The starting design is a 220-residue antibody Fv with no reliably predicted way of sitting on its target, a guanylate kinase/L-type calcium channel beta subunit domain-containing protein from Oscillospiraceae. All structures and binding changes here come from computed interfaces rather than measurements.

Target sequence: MKNIYLLAGPSGSGKSSVAHELTKRYGLKEVWSYTERPPRYDGEPGHIFVTPEQFDAAGKMCAFTLYDGYRYGVPESAIEENDIYVIDPAGIRYMWERYSGSKEVVVIAIYAPQEERAERMLERGDTPEAVKERLHFDVKEFENLHIMADAWFSNRNLEETVKAVYAYMMVKERWL

Starting design: VH: DVQLQESGPSLVKPSQTLSLTCSVTGDSIGFYKYSWIRKFPGNRLEYMGYVLFDGSTGYNPSLKSRISITRDTSKNQYYLDLNSVTTEDTATYYCANINRGYWGQGTLVTVSA VL: DIVLTQSPATLSVTPGNSVSLSCRASQSVEPYFHWYQQKSHESPRLLIKFARQSLSGIPSRFSGSGSGTDFTLSINSVETEDFGMYFCQQLSIGHSTFGGGTKLEIK

Backbone model:
């Protein structure tokens, strides 16, 4: 695709499920962060596991964080080679500052009502206390998402949301 | 082609409610944030408020007691109600999708006895 | 409320010269900051979003810079179609506010 689509939304919005269905249904490629953390087991998904030397050689980072003593990052080449990236608002701001490649950056917000998000987090096994803390944190972290987003979608039904998001992408790519 | 068009009265008496309609063509309003902005004589712009895709709203605190923004997705329209107007509410009123850069042409509303 | 102070209020320029328009915020608003042009009898036109982001359909002679509280709109080689009002807007804190505007006029 000519654009990079940043999928953002608060905890329990289903943004990762939407991203997964986009890759599965339409063959879109998701950005995976590089990390120098060793994989926990062979074939661990979710990252591109590299040596510290490979991490240093990957070039300009458009996303970067330190977690538990290890570097995590997304090189600019990964943005150029992929279509979608699940990201938070701090990551969007970092990427807006750092990315200078060939793609237009398009922000898509995946939203769901707080009550539905809470239900989803409980259903997946989070404690009521963890859910309450996460919802409280998310109010501040995502308060500006409605300013940042180029479009947003209410994820009440995953299949319908995935179809609507892809239709929006086709219009943005000028395929329709 | 996305178009926004304001409609409503050009003259409103003090103490009445100013009611405006924004008609949107080319986009479904259910997917975007829509705003009302006004421009006073002397070129001062004031952001009035917004309605989100889910119907939730945010208002300028100076107007919060008098303003209501609503929508009707079946008509693809959203609305401004401003209660208890005074001559200081005389302005050109715009509807807009700020994030995409789409603005209506504006409608001048005069508040006069 | 976040106050945006635009300067100068009026800027006279000969076509072909370059200019810079200033907007200062009473507190940090980066990156939630836009620039608009408004010509007579027209609606505002979004020129620059999020302080620095260019838009499709906007001439490349327009660019945005600055950070924190101090923002600049630059117009390289002003053309006769560029004369009019220019406004800044913040969207960061509380409700959105606009600057008072800069009038760009022919010298």
């Amino acid at each position: 695709m000519k654009n990079i689509y940043l999928l953002a939304g608060p905890s329990g919005s289903g943004k990762s499920s939407v991203a997964h269905e986009l890759t599965k249904r339409y063959g879109l490629k998701e950005v995976w962060s590089y990390t120098e953390r060793p994989p926990r087991y062979d074939g661990e998904p979710g990252h591109i596991f590299v040596t510290p030397e490979q991490f240093d050689a990957a070039g300009k980072m458009c996303a970067f964080t330190l977690y538990d003593g290890y570097r995590y990052g997304v090189p600019e080449s990964a943005i150029e080679e992929n279509d979608i990236y699940v990201i938070d608002p701090a990551g969007i701001r970092y990427m807006w500052e750092r990315y200078s490649g060939s793609k237009e950056v398009v922000v898509i917000a995946i939203y769901a009502p707080q009550e539905e998000r809470a239900e989803r987090m409980l259903e997946r096994g989070d404690t009521p206390e963890a859910v309450k803390e996460r919802l409280h944190f998310d109010v501040k972290e995502f308060e500006n998402l409605h300013i940042m987003a180029d479009a947003w979608f209410s994820n009440r039904n995953l299949e319908e949301t995935v179809k609507a998001v892809y239709a929006y992408m086709m219009v943005k790519e000028r395929w329709l | 082609d996305v178009q926004l068009q304001e409609s409503g009265p050009s003259l409103v008496k003090p103490s009445q409610t100013l009611s405006l309609t924004c008609s949107v063509t080319g986009d479904s309003i259910g997917f975007y944030k829509y705003s009302w902005i006004r421009k006073f004589p002397g070129n001062r712009l004031e952001y009035m408020g917004y309605v989100l895709f889910d119907g939730s709203t945010g208002y300028n605190p100076s107007l919060k007691s008098r303003i209501s923004i609503t929508r009707d997705t079946s008509k693809n329209q959203y609305y401004l109600d401003l209660n208890s107007v005074t001559t200081e509410d005389t302005a050109t009123y715009y509807c807009a999708n700020i994030n995409r850069g789409y603005w209506g042409q504006g409608t001048l509303v005069t508040v006069s006895a | 409320d976040i106050v945006l102070t635009q300067s100068p209020a009026t800027l006279s320029v000969t076509p072909g010269n370059s200019v810079s328009l200033s907007c200062r915020a009473s507190q940090s608003v980066e990156p939630y900051f836009h620039w608009y042009q408004q010509k007579s009898h027209e609606s505002p036109r979004l020129l620059i979003k999020f302080a620095r982001q260019s838009l499709s359909g906007i001439p490349s002679r327009f660019s945005g810079s600055g950070s924190g509280t101090d923002f600049t709109l630059s117009i390289n080689s002003v053309e006769t179609e560029d004369f009019g009002m220019y406004f800044c807007q913040q969207l960061s804190i509380g409700h959105s506010t606009f600057g008072g505007g800069t009038k760009l006029e022919i010298k």

Numbering is sequential along each chain. Binder residues are marked VH or VL, and all others belong to the target.

Step 1 is VH Asp54Ile/Asn99Ile, in CDR-H2 and CDR-H3, where neither residue has assignable contacts. The pair likely makes a looser binder than the start. The variant also lacks a dependable pose, so contacts cannot explain the result, and the start remains the running best.

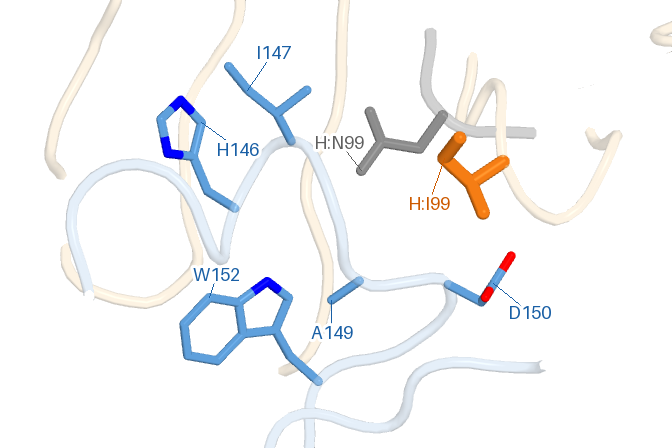
VH Asn99Ile near target Ile147, Ala149 and Asp150, with the old side chain gray, the new one orange and target residues blue. Dashes in these pictures mark polar contacts in a single prediction; the text counts only contacts that most of the models share.

Step 2 combines VH Ile29Tyr in CDR-H1 with VL Gly94Thr in CDR-L3, again without known prior contacts. Predicted binding is superior, and both changes carry forward. A defined pose appears, with VH Tyr29 against Ala167, Tyr168 and Val171. Its ring plausibly suits this hydrophobic helical patch, though VL Thr94, which has no consistent contact, could help indirectly.

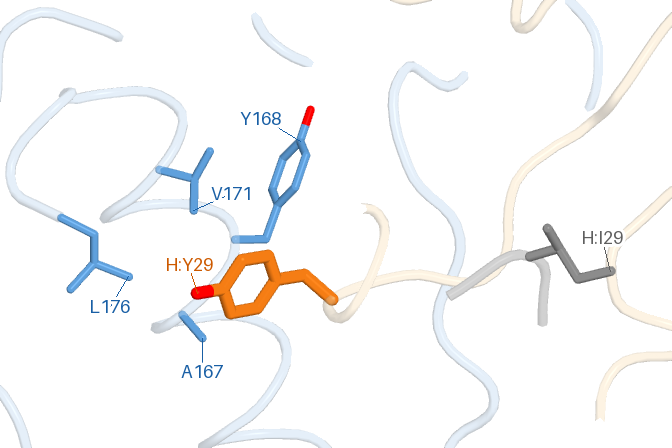
VH Ile29Tyr beside target Ala167, Tyr168 and Val171, with the old binder overlaid on the new pose.

Step 3 tries VH Tyr29Ile/Phe31Tyr with VL His95Arg. VH Tyr29 covers that helix, VH Phe31 grazes Trp152, and VL His95 has no regular partner. The set is classed as affinity-reducing in the prediction and is dropped. The pose becomes uncertain again, consistent with the ring at VH 29 acting as an anchor.

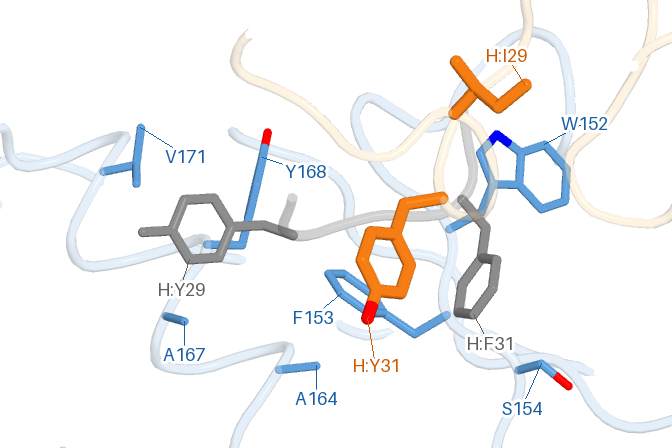
VH Tyr29Ile/Phe31Tyr overlaid on the earlier pose, near target Trp152, Tyr168 and Val171.

Step 4 pairs VH Tyr32Arg with VL Phe50Gly. The tyrosine rests on Ala151, and the CDR-L2 phenylalanine on Trp96, Ile147 and Met148. The result is likely a far looser binder, so the running best stands. No clear pose survives, probably because nonpolar surfaces lose their aromatic partners, though the two changes cannot be separated.

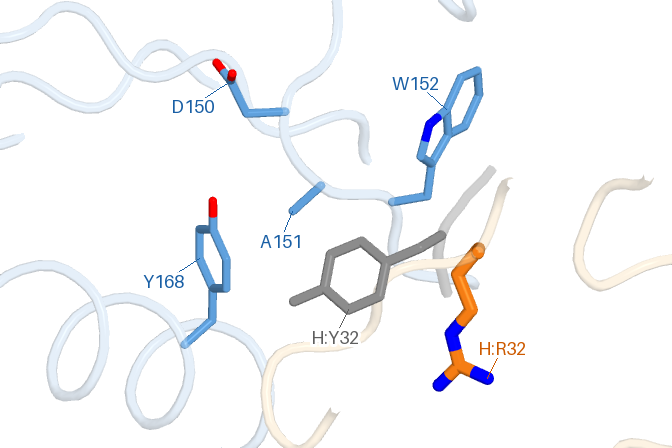
VH Tyr32Arg overlaid on the earlier pose, near target Asp150, Ala151 and Tyr168.

Step 5 is VH Phe53Met with VL Arg52Pro. The phenylalanine lies against strand residues Tyr111 and Trp152, while the arginine brushes Trp96 and Glu97. Set against the running best, the variant has far inferior computed binding and is discarded. Its placement is unresolved. Methionine may replace ring packing poorly, or proline may distort CDR-L2.

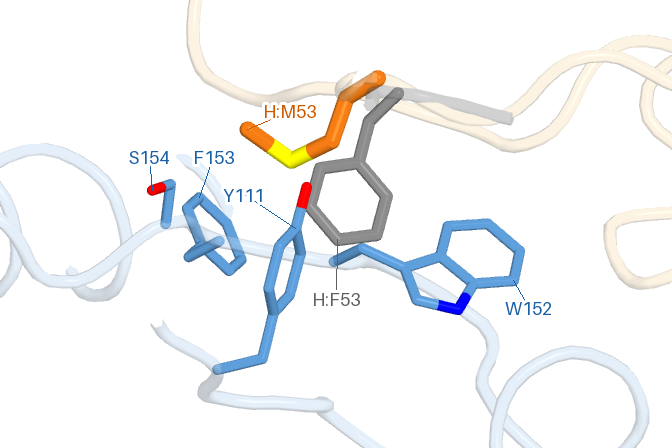
VH Phe53Met beside target Tyr111 and Trp152.

Step 6 makes VH Tyr32Phe/Leu52Gln/Asn99Tyr. The old residues touch Ala151, His146 and Ala149 respectively, with the asparagine hydrogen-bonding to the Ala149 backbone. The combination is predicted to reduce affinity and is not kept. It has no trustworthy pose. Crowding by tyrosine at VH 99 is one possible cause.

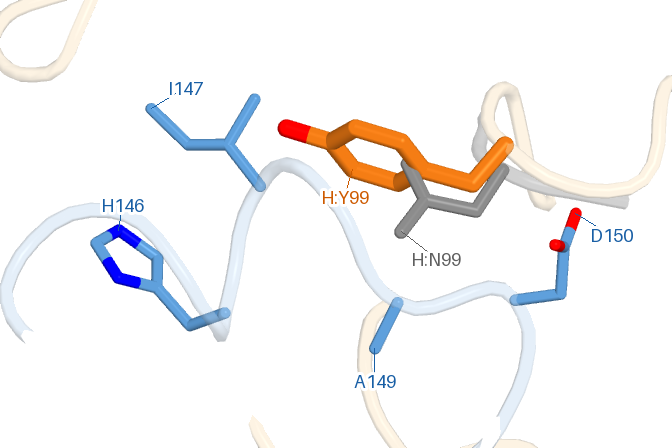
VH Asn99Tyr near target Ile147, Ala149 and Asp150.

Step 7, VH Tyr29Trp/Leu52Gly, alters the residues on the Tyr168 patch and on His146. It likely loosens binding, leaving the running best in place. The pose is uncertain. Tryptophan may fit the patch less well, and glycine leaves no side chain to meet His146.

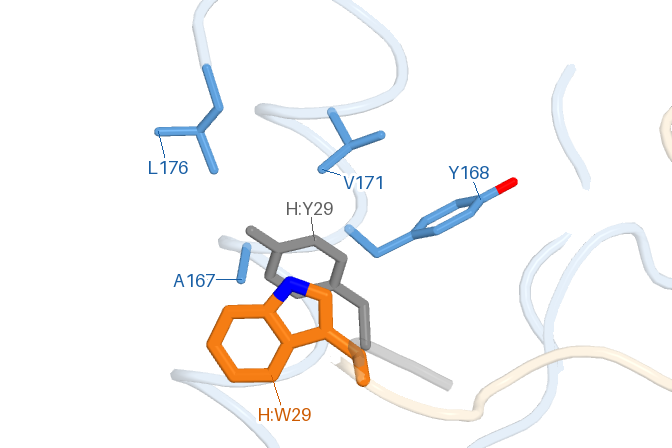
VH Tyr29Trp beside target Ala167, Tyr168 and Val171.

Step 8 joins VH Lys33Val to VL Pro31Ala. The lysine only skims His146, and the CDR-L1 proline sits on Trp96. Modelled binding proves superior, making this the running best. Both new residues touch those partners only lightly, but VL Lys49 now reaches Glu104, and VL Arg52 hydrogen-bonds to the backbone of Trp96 and Glu97. Removing proline may let VL settle more favorably.

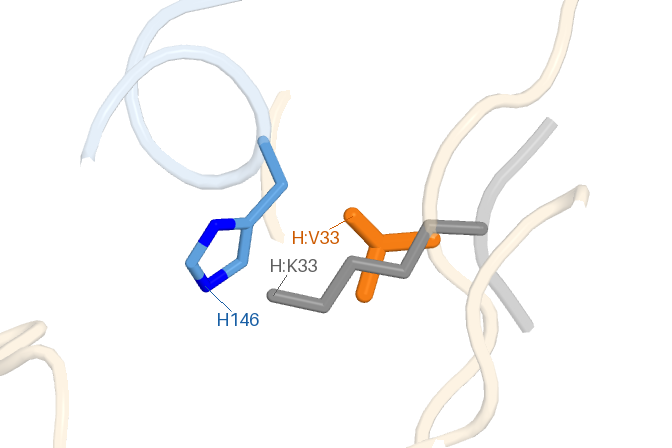
VH Lys33Val beside target His146.

Step 9 is VH Phe31Glu, replacing a ring that by now has no stable contact. The change is computed to enhance affinity and is kept. VH Glu31 forms a backbone-to-backbone hydrogen bond with Trp152, and VL Tyr32 gains contact with Arg93. Since that bond uses the main chain, the benefit may come from how CDR-H1 lies against the strand more than from charge.

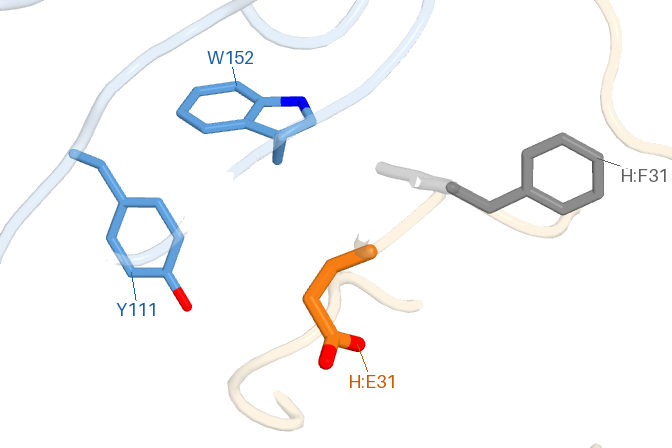
VH Phe31Glu beside target Tyr111 and Trp152.

Step 10 is VH Asn99Ile, where asparagine hydrogen-bonds to the backbone of Ile147 and Ala149. The binder is likely neither tighter nor looser, and asparagine stays. Isoleucine leans on Ile147 and Asp150, so added packing apparently offsets the lost bonds.

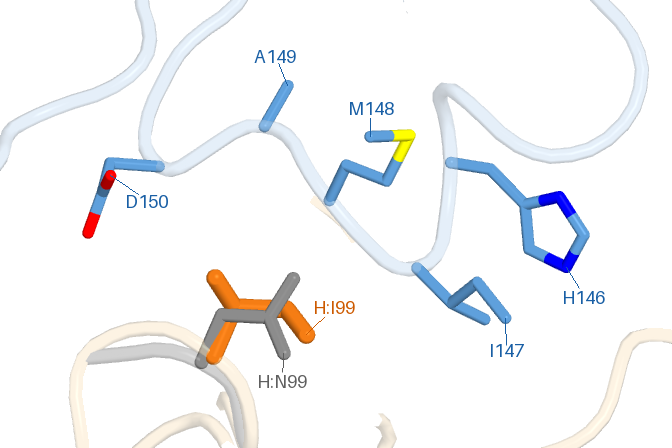
VH Asn99Ile among target Ile147, Ala149 and Asp150.

Step 11, VL Ala31Pro, restores proline where alanine currently has no lasting contact. Predicted binding is inferior to the running best, so alanine stays. Proline meets Arg93 and Trp96, but neighboring VL Tyr32 loses its contact with Trp96. The rigid residue seems to gain its own contacts at the expense of a more useful one.

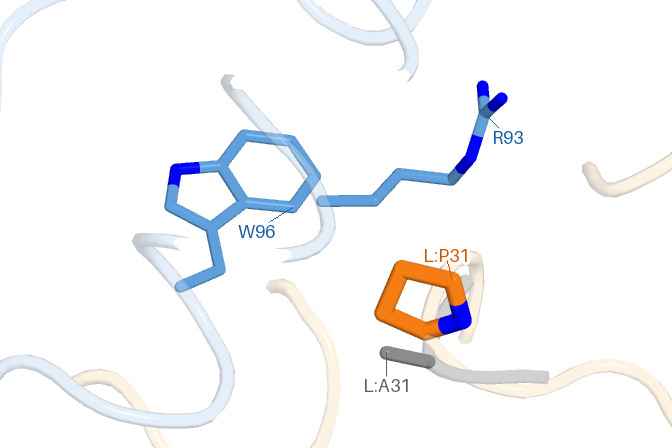
VL Ala31Pro beside target Arg93 and Trp96.

Step 12 combines VH Tyr29Trp with VL Leu91Lys/Ile93Ser. The tyrosine occupies its helical patch, while in CDR-L3 the leucine touches Ile147 and the isoleucine Asn144 and His146. The prediction classes the set as affinity-reducing, and it is dropped. Tryptophan keeps Ala167 and Tyr168 but misses Val171, lysine still meets Ile147, and serine only grazes Ile147. Poorer hydrophobic coverage is a plausible cause.

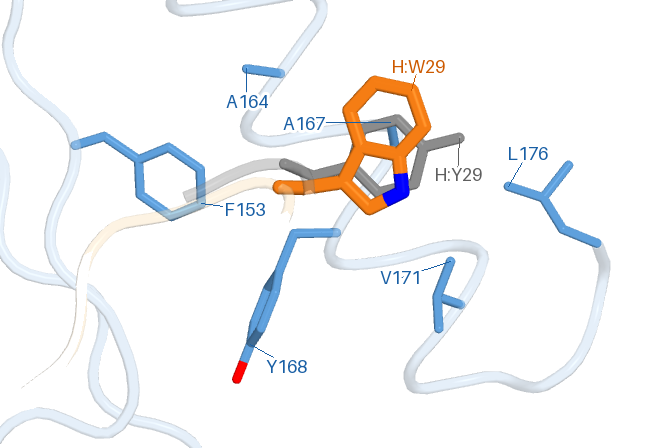
VH Tyr29Trp near target Ala164, Ala167, Tyr168 and Val171.

Step 13 pairs VH Asn99Leu with VL Phe50Met. The asparagine bonds to the backbone of Ile147 and Ala149, and the phenylalanine spans Trp96 and Met148. Binding is expected to be far looser, and neither change is kept. Leucine touches Ile147 without the hydrogen bonds, and methionine retains only Trp96. Since VH 99 tolerates isoleucine, suspicion falls on the lost ring, although leucine may fit differently.

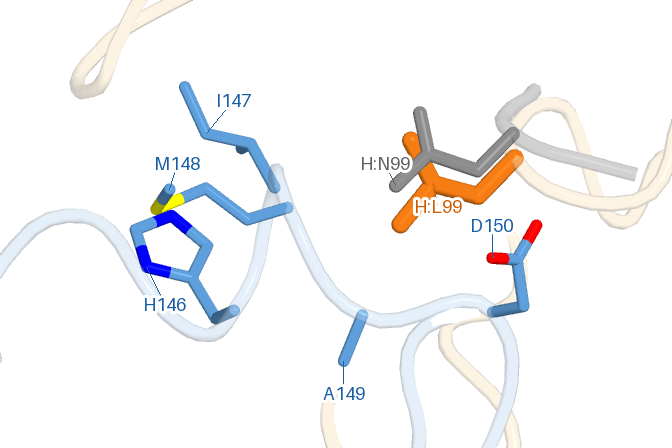
VH Asn99Leu near target Ile147, Met148 and Ala149.

Step 14 is VH Val33Lys/Leu52Asn with VL Phe33Leu. The valine lightly touches His146 and Trp152, the leucine rests on His146, and the phenylalanine has no persistent target contact. Computed binding is superior, and all three carry forward. VH Lys33 now hydrogen-bonds to His146 and lies along Trp152, VH Asn52 still meets His146, and VL Ile93 gains Ile147. VL Leu33 remains uninvolved at the interface. Lysine's reach may matter, but its slight contact before step 8 suggests that this depends on its surroundings.

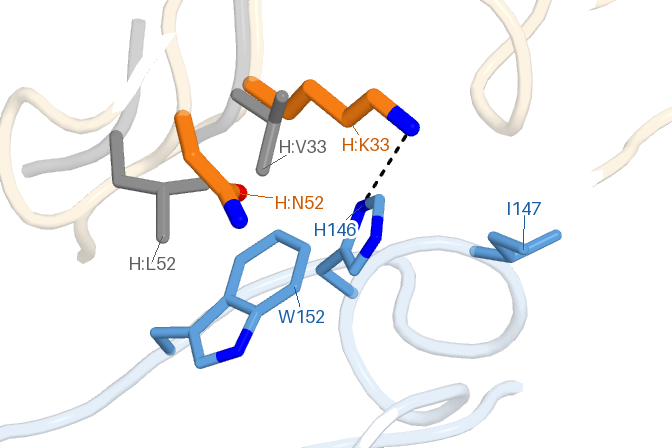
VH Val33Lys/Leu52Asn beside target His146, Ile147 and Trp152.

Step 15 makes VL Phe50Trp/Gln53Tyr/Ser92Gln. The phenylalanine covers Trp96 and Met148, the glutamine covers Trp96 and Val105, and the serine brushes Ile147. The set is predicted to reduce affinity and is left behind. Tryptophan adds Ile147, tyrosine adds hydrogen bonds to the backbone of Met95, Trp96 and Tyr99, and VL Gln92 finds no steady partner. Further contacts appear elsewhere, but VL Lys49 loses its Glu104 salt bridge and Val105 backbone bond, and VL Arg52 trades its Glu97 backbone bond for one to Tyr99. The larger rings may displace polar interactions worth more than those gained.

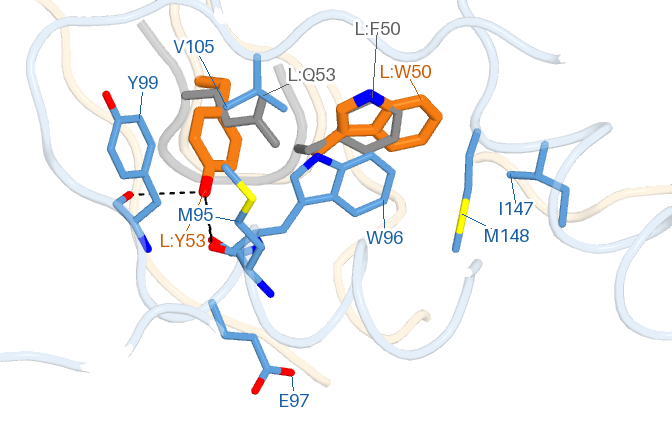
VL Phe50Trp/Gln53Tyr among target Trp96, Tyr99, Val105 and Met148.

Step 16 pairs VH Glu31Trp with VL Leu55Tyr. The glutamate now hydrogen-bonds to Tyr111 as well as the Trp152 backbone, and the leucine rests on Glu104. The pair likely makes a far looser binder and is discarded. No reliable pose remains, perhaps because one or both sites cannot accommodate the bulk.

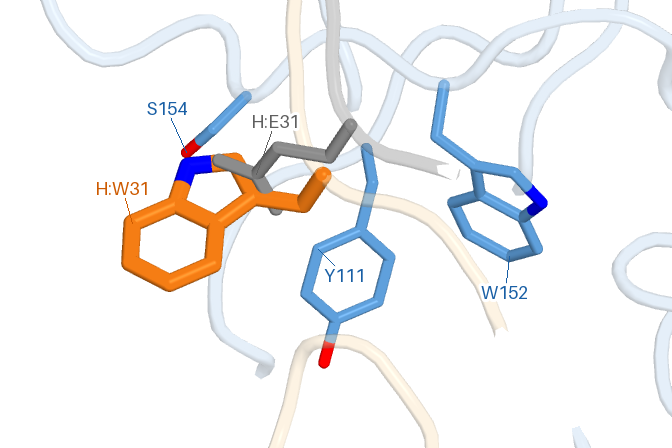
VH Glu31Trp near target Tyr111, Trp152 and Ser154.

The overall best is the step 14 design, with a confidently modelled interface and far better predicted binding than the start. It carries VH Ile29Tyr/Phe31Glu/Leu52Asn and VL Pro31Ala/Phe33Leu/Gly94Thr.

Final design: VH: DVQLQESGPSLVKPSQTLSLTCSVTGDSYGEYKYSWIRKFPGNRLEYMGYVNFDGSTGYNPSLKSRISITRDTSKNQYYLDLNSVTTEDTATYYCANINRGYWGQGTLVTVSA VL: DIVLTQSPATLSVTPGNSVSLSCRASQSVEAYLHWYQQKSHESPRLLIKFARQSLSGIPSRFSGSGSGTDFTLSINSVETEDFGMYFCQQLSITHSTFGGGTKLEIK

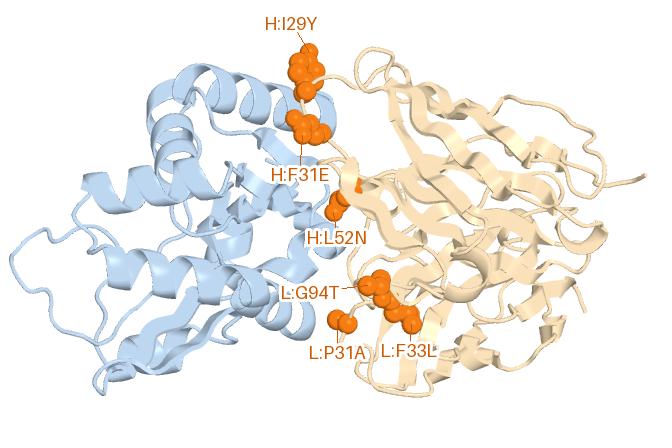
The whole final complex, with the target pale blue, the binder pale orange and side chains that differ from the start as orange spheres.

The predictions favor aromatic rings on this target's hydrophobic patches: VH Tyr29 on the Tyr168 helix, VH Tyr32 on Ala151 and Tyr168, VH Phe53 on Tyr111 and Trp152, and VL Tyr32 and VL Phe50 on Trp96 and Met148. Aliphatic VL Leu91 and VL Ile93 cover Ile147. Around these, they favor polar partners: VH Glu31 for Tyr111 and the Trp152 backbone, VH Lys33 for His146, VL Arg52 for the Glu97 backbone, and salt bridges from VL Glu30 to Arg93 and from framework VL Lys49 to Glu104 and Asp150.

Single changes support glutamate over phenylalanine at VH 31, alanine over proline at VL 31, and either asparagine or isoleucine at VH 99. Combined changes argue, less directly, against removing the interface rings, putting tryptophan at VH 29 or VH 31, or crowding CDR-L2 with larger aromatics, even when they add contacts.